Target, an archaeal DsrE family protein: MPGALYLLLSGPADAGRALELLRLAESQAGSGDHGVAVLLQGDAVAWLAGGDSDEATGAPLAEAQSTLQVISELGGAVFACSHSLAERGIVPALKVREALAPQRVSQAIARGWQVISG

Starting nanobody (VHH): EVQLVESGGGLVQPGGSLRLSCAASGFTFENFAMSWVRQAPGKGLEWIGRIDVFDDTDYNPSLKSLVTISRDNSKNTLYLQMNSLRAEDTATYYCARRLYESPGGLSLRGSYWGQGTTVTVSS

The two are predicted to dock like this:
């Protein structure tokens, strides 16, 4: 079965939606012979903000960051859109690769991967 | 059944180079990040690096200048190129269906490991 690219667009203002997508990505990363990638784009890059940031605070931030780390430990790839980070002045508090979102989406499509956004 | 088989180890002189291979089977190789780790005699596991599903690599900073990880998805094979080898690089080298080092240290959860291939760097 081809892998899935989870395109996370929801930031902390819509934490419920974002966390549900991350939980799905974590479940797929753990389940079987499926490739998983998570790309944070737009407002979602705020999930990478540090403790002194005004972008996100509290339990939802901790859960999102913990879930991203587990996805990575399960063999998933986690990327942040470099344009989105620069536009919002966010310096990631997690170790993530920066990528051009169109390139990663195009690579996933070329492999026949599903792109799941939310 | 997931299998990983390392090869290419042996005796090499200081300053020399060596390429290790890891043949993978039993899973869709191109869909997983792959890692190299090593264990020197009497020491714990040391993470070398990983290559992800988009061929981006991440390396242990202390080894970054000495190693290159690559993969050939058509051959289901992972490679570790090592250059400028030193006596302290003597170890058993393992490939793993494994992630990079996390803040809590090297994680083995959900890993598959090969049997290892031994590299000895000596005059």
């Amino acid at each position: 079965m081809p892998g899935a690219l989870y395109l996370l667009l929801s930031g902390p203002a819509d934490a419920g939606r974002a966390l549900e997508l991350l939980r799905l990505a974590e479940s797929q990363a753990g389940s079987g012979d499926h490739g998983v990638a998570v790309l944070l784009q737009g407002d979602a890059v705020a999930w990478l903000a540090g403790g002194d940031s005004d972008e996100a605070t509290g339990a939802p931030l901790a859960e999102a960051q913990s879930t991203l780390q587990v996805i990575s430990e399960l063999g998933g790839a986690v990327f942040a859109c470099s344009h989105s980070l620069a536009e919002r002045g966010i310096v990631p508090a997690l170790k993530v690769r920066e990528a051009l979102a169109p390139q990663r989406v195009s690579q996933a499509i070329a492999r026949g991967w599903q792109v799941i956004s939310g | 059944e997931v299998q990983l088989v390392e090869s290419g180890g042996g005796l090499v002189q200081p300053g020399g180079s060596l390429r290790l291979s890891c043949a993978a089977s039993g899973f869709t190789f191109e869909n997983f990040a792959m890692s190299w780790v090593r264990q020197a005699p009497g020491k714990g596991l040391e993470w070398i690096g990983r290559i992800d599903v988009f061929d981006d690599t991440d390396y242990n900073p202390s080894l970054k200048s000495l190693v290159t990880i690559s993969r050939d998805n058509s051959k289901n094979t992972l490679y570790l190129q090592m250059n400028s080898l030193r006596a302290e690089d003597t170890a058993t080298y393992y490939c793993a269906r494994r992630l990079y080092e996390s803040p809590g240290g090297l994680s083995l959860r959900g890993s598959y490991w090969g049997q290892g291939t031994t590299v000895t760097v000596s005059s």

The site spanned target helices, strands and loops. The binder's CDR1 lay against target Asp33 and Gly35, CDR2 covered a patch including target Ala77, Phe79, Arg97, Arg104 and Trp113, and CDR3 met target Ser72 and Glu73. Numbering is sequential along each chain and follows no antibody scheme.

All structures and outcomes here were computed, so they are plausible but untested predictions. Each design was made by mutating the baseline, meaning the best binder up to that point.

Predicted binding after changing serine 102 to aspartate in CDR3 was stronger. Ser102 had only grazed target Glu73, and Asp102 had no stable partner, so local contacts did not explain the gain. Elsewhere, binder Asn31 gained a hydrogen bond to the backbone of target Asp33. This design became the baseline.

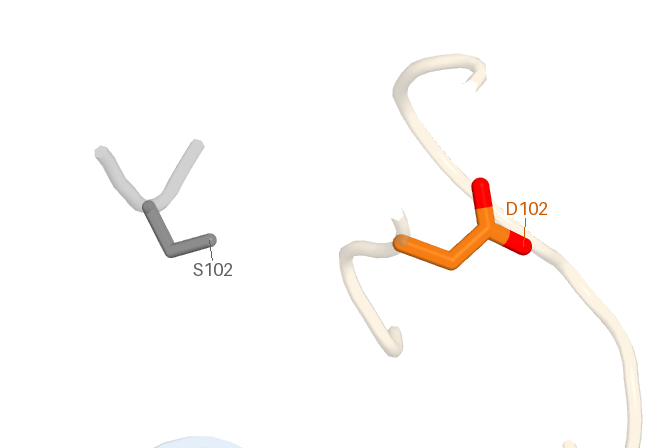
Serine 102 to aspartate, with the old side chain gray and the new one orange; target residues, blue in close-ups, are too distant to appear here. Dashes in these pictures mark polar contacts in a single prediction; the text follows the consensus of the predictions, so the two can differ.

For phenylalanine 27 to leucine in CDR1, the computed result was a loss of binding relative to the baseline. The ring's light touch on target Asp33 disappeared, as did hydrogen bonds from binder Asn31 and Ala33 to the backbone of target Asp33 and Gly75, respectively. Phe27 may have supported the shape of the loop, and it was kept.

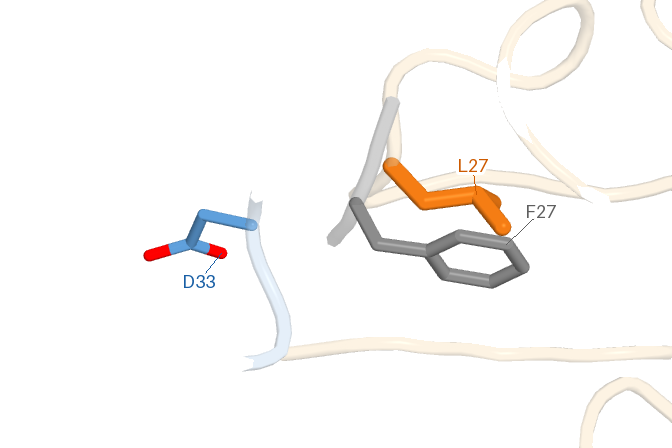
Phenylalanine 27 to leucine, with target Asp33.

Relative to the baseline, asparagine 31 to tyrosine in CDR1 with valine 53 to glutamate in CDR2 made the modelled interaction weaker. Tyr31 rested against target Pro2, Gly3 and Trp113 but gave up hydrogen bonds to the backbone of target Met1 and Asp33. Glu53 kept the backbone hydrogen bond to target Arg111 but lost valine's contact with target Trp113. A charge may have been a poor substitute for that nonpolar contact, though neither mutation was tested alone. Both were dropped.

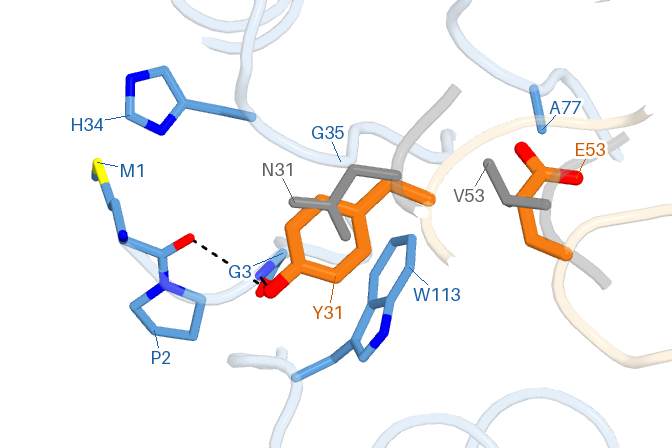
Asparagine 31 to tyrosine and valine 53 to glutamate, with target Met1, Pro2, Gly3, Gly35 and Trp113.

Per the model, phenylalanine 32 to asparagine in CDR1 with aspartate 52 to asparagine in CDR2 probably enhanced recognition of the target. Phe32 had leaned on target Asp33, whereas Asn32 only brushed target Gly32. Asn52 settled against target Ala77, which aspartate had scarcely reached, and binder Phe54 gained contact with target Trp113. Removing a charge beside a nonpolar patch may have helped, but the two effects could not be separated. Both mutations entered the baseline.

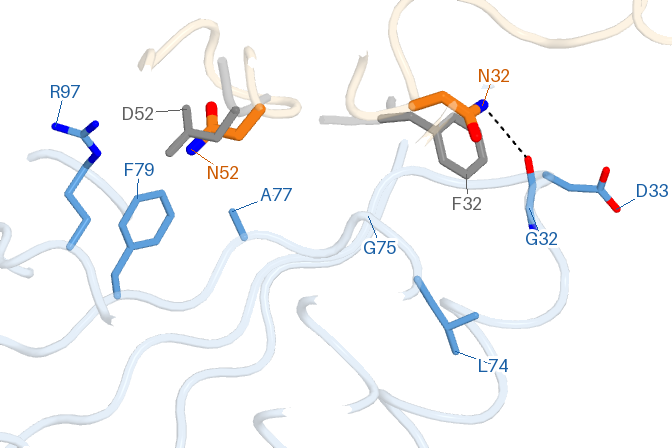
Phenylalanine 32 to asparagine and aspartate 52 to asparagine, with target Gly32, Asp33, Ala77, Phe79 and Arg97.

With asparagine 52 to leucine in place, predicted binding fell. Leucine still touched target Ala77, but binder Arg50 lost its hydrogen bond to the backbone of target Gly76. The more hydrophobic side chain found no new partner, and Asn52 stayed.

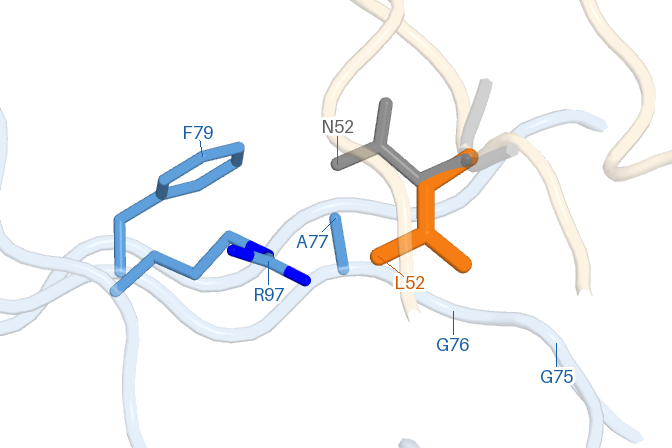
Asparagine 52 to leucine, with target Gly76, Ala77, Phe79 and Arg97.

Binding after changing asparagine 52 to phenylalanine was predicted to be weaker. The ring reached target Arg97 as well as Ala77, but binder Asp58 switched its salt bridge from target Arg97 to Lys95, and the bond from binder Arg50 to target Gly76 was lost again. Both replacements suggested that hydrophobic bulk here disturbed neighbouring polar contacts. The baseline was unchanged.

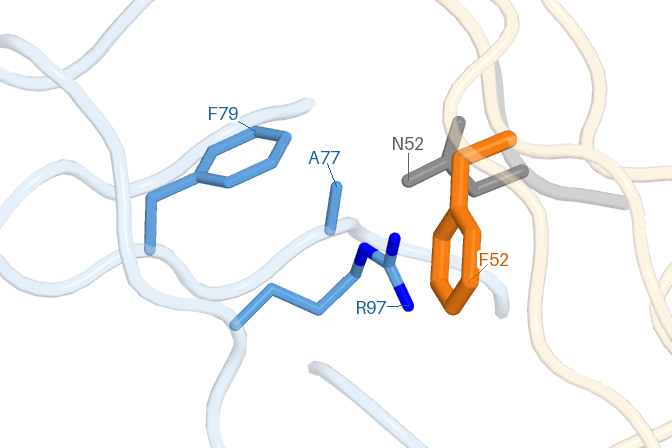
Asparagine 52 to phenylalanine, with target Ala77, Phe79 and Arg97.

The design carrying aspartate 56 to glycine in CDR2 showed a loss of computed binding against the baseline. Asp56 had formed salt bridges with target Arg97 and Arg104, while glycine kept only a faint contact with the former. The pose shifted, and binder Thr57 and Asp58 also lost their bonds to target Arg97. The carboxylate appeared to anchor the loop on this basic patch, and it was retained.

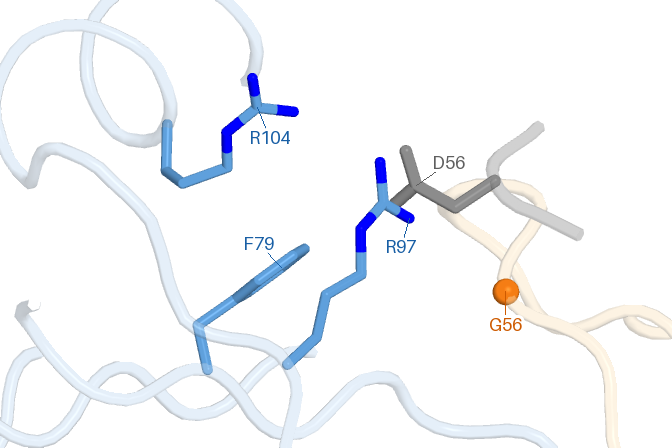
Aspartate 56 to glycine, with target Phe79, Arg97 and Arg104.

Compared with the baseline, asparagine 31 to valine in CDR1 with leucine 106 to isoleucine in CDR3 made the predicted interaction stronger. Val31 gave up asparagine's hydrogen bonds but nestled against target Met1, His34 and Gly35, and binder Glu30 gained contact with target Met1. Neither residue at binder position 106 had a lasting target contact. That pointed toward the compact valine as the cause, though an indirect effect of Ile106 remained possible. Both were carried forward.

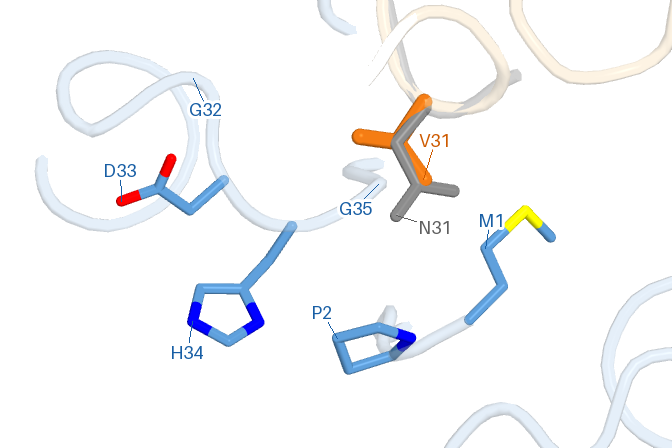
Asparagine 31 to valine, with target Met1, Asp33, His34 and Gly35.

According to the model, arginine 50 to glutamate with aspartate 55 to asparagine, both in CDR2, probably impaired recognition severely. Arg50 had donated hydrogen bonds to the backbone of target Ser72 and Gly76. Glutamate cannot do this, and instead formed a salt bridge with target Lys95. Binder position 55 only skimmed target Arg111 before and after, making the arginine the likelier source of the loss. Neither mutation was kept.

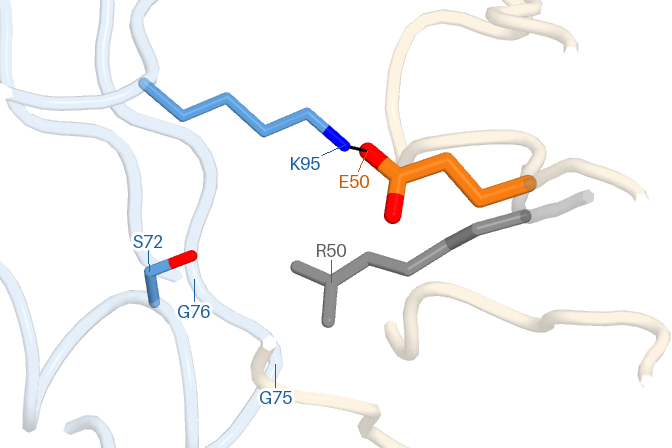
Arginine 50 to glutamate, with target Ser72, Gly75, Gly76 and Lys95.

With glutamate 30 to arginine in CDR1, modelled binding fell. Glu30 had lain against target Met1, which arginine hardly touched, and binder Val31 lost its contact there too. Repulsion from the target's positively charged amino terminus was one possible reason. Glu30 stayed.

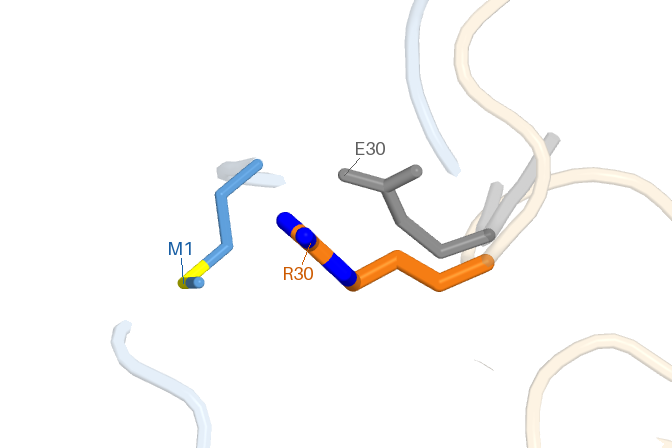
Glutamate 30 to arginine, with target Met1.

Expected binding after changing serine 107 to lysine and arginine 109 to tryptophan in CDR3 was weaker. Lys107 made less contact with target Glu73 than serine had. Trp109 covered target Val70, Glu73 and Leu74 as arginine had, but a hydrogen bond replaced the salt bridge to Glu73. Losing that charge pair may have mattered, and the new lysine did not restore it. Both mutations were discarded.

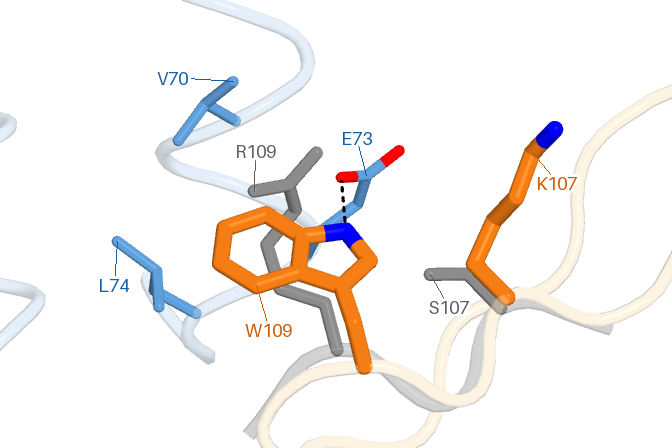
Serine 107 to lysine and arginine 109 to tryptophan, with target Val70, Glu73 and Leu74.

For arginine 98 to lysine with tyrosine 100 to arginine in CDR3, the result was a large loss of predicted binding relative to the baseline. Arg98 had hydrogen bonded to the backbone of target Ala29 and Leu74, whereas the shorter lysine only grazed target Glu73 and Leu74. Arg100 gained a salt bridge with target Glu73 but lost tyrosine's contacts with target Ser72 and Lys95. Positive charge apparently could not stand in for the shapes of the original pair, which were retained.

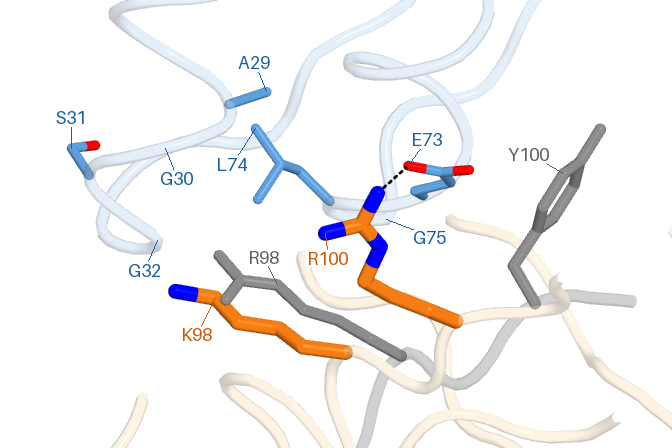
Arginine 98 to lysine and tyrosine 100 to arginine, with target Ala29, Glu73 and Leu74.

Against the baseline, glutamate 30 to glutamine with arginine 98 to glutamate made the computed interaction far weaker. The binder could not be placed reliably, so no new contacts could be read. An acid would plausibly be unwelcome near the target backbone carbonyls that Arg98 had engaged, but the change beside target Met1 could also have contributed. The design was set aside.

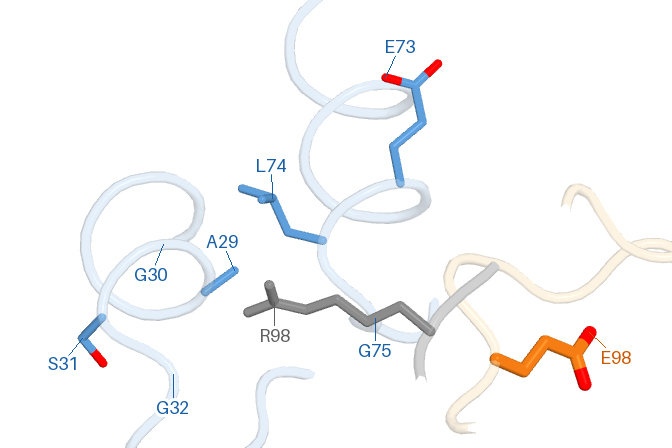
Arginine 98 to glutamate, with target Ala29, Gly30, Glu73 and Leu74.

Per the model, threonine 57 to glutamine in CDR2 with arginine 98 to leucine in CDR3 probably impaired recognition greatly. Gln57 preserved the backbone hydrogen bond to target Arg97. Leu98 still touched target Leu74, but its side chain could not bond to the backbone there or at target Ala29. Every design that replaced Arg98 fared far worse, suggesting a need for its guanidinium group, although each carried a second mutation. The baseline stood.

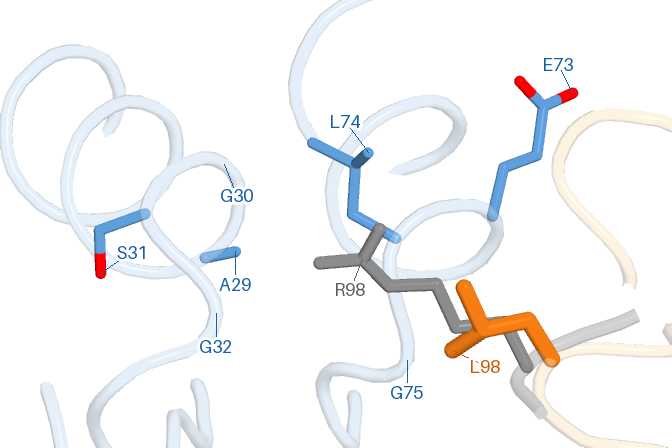
Arginine 98 to leucine, with target Ala29, Gly32 and Leu74.

With aspartate 102 to serine restoring the original CDR3 residue, predicted binding rose. Asp102 had by then formed a hydrogen bond to target Gln69, which serine only brushed, so the contacts did not explain the gain. Since the opposite mutation had helped earlier, the preference here may have depended on the rest of the binder. The reversion was kept.

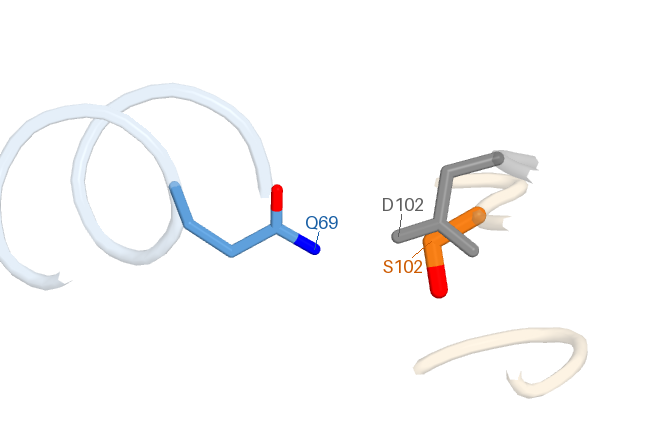
Aspartate 102 to serine, with target Gln69.

That design was the best overall, with a confidently modelled interface and far stronger predicted binding than the start. Its net mutations were asparagine 31 to valine, phenylalanine 32 to asparagine, aspartate 52 to asparagine and leucine 106 to isoleucine.

Final nanobody: EVQLVESGGGLVQPGGSLRLSCAASGFTFEVNAMSWVRQAPGKGLEWIGRINVFDDTDYNPSLKSLVTISRDNSKNTLYLQMNSLRAEDTATYYCARRLYESPGGISLRGSYWGQGTTVTVSS

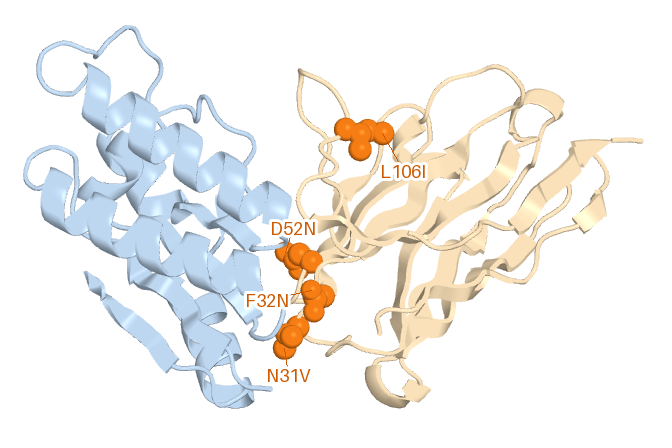
The final complex, with the target pale blue, the binder pale orange and side chains that differ from the start as orange spheres.

Overall, the predictions favored a binder that offered hydrogen bonds to the target's exposed backbone, chiefly through Arg50 (to target Ser72 and Gly76) and Arg98 (to target Ala29, Gly30 and Leu74). They also favored matched charges, with binder Asp56 and Asp58 facing target Arg104 and Arg97, and binder Arg109 facing target Glu73. Nonpolar and aromatic contact came from binder Val53 on target Trp113, the unvaried Phe54 around target Phe79, and Tyr100 across target Ser72, Glu73 and Lys95. Compact side chains suited binder positions 31, 32 and 52, with valine at the first and asparagine at the others, though each arrived in a paired change.

The single mutations that the predictions disfavored were hydrophobic bulk at binder position 52, glycine at 56, arginine at 30 and leucine at 27. On the evidence of paired mutations, the change most worth avoiding was replacement of binder Arg50 or Arg98.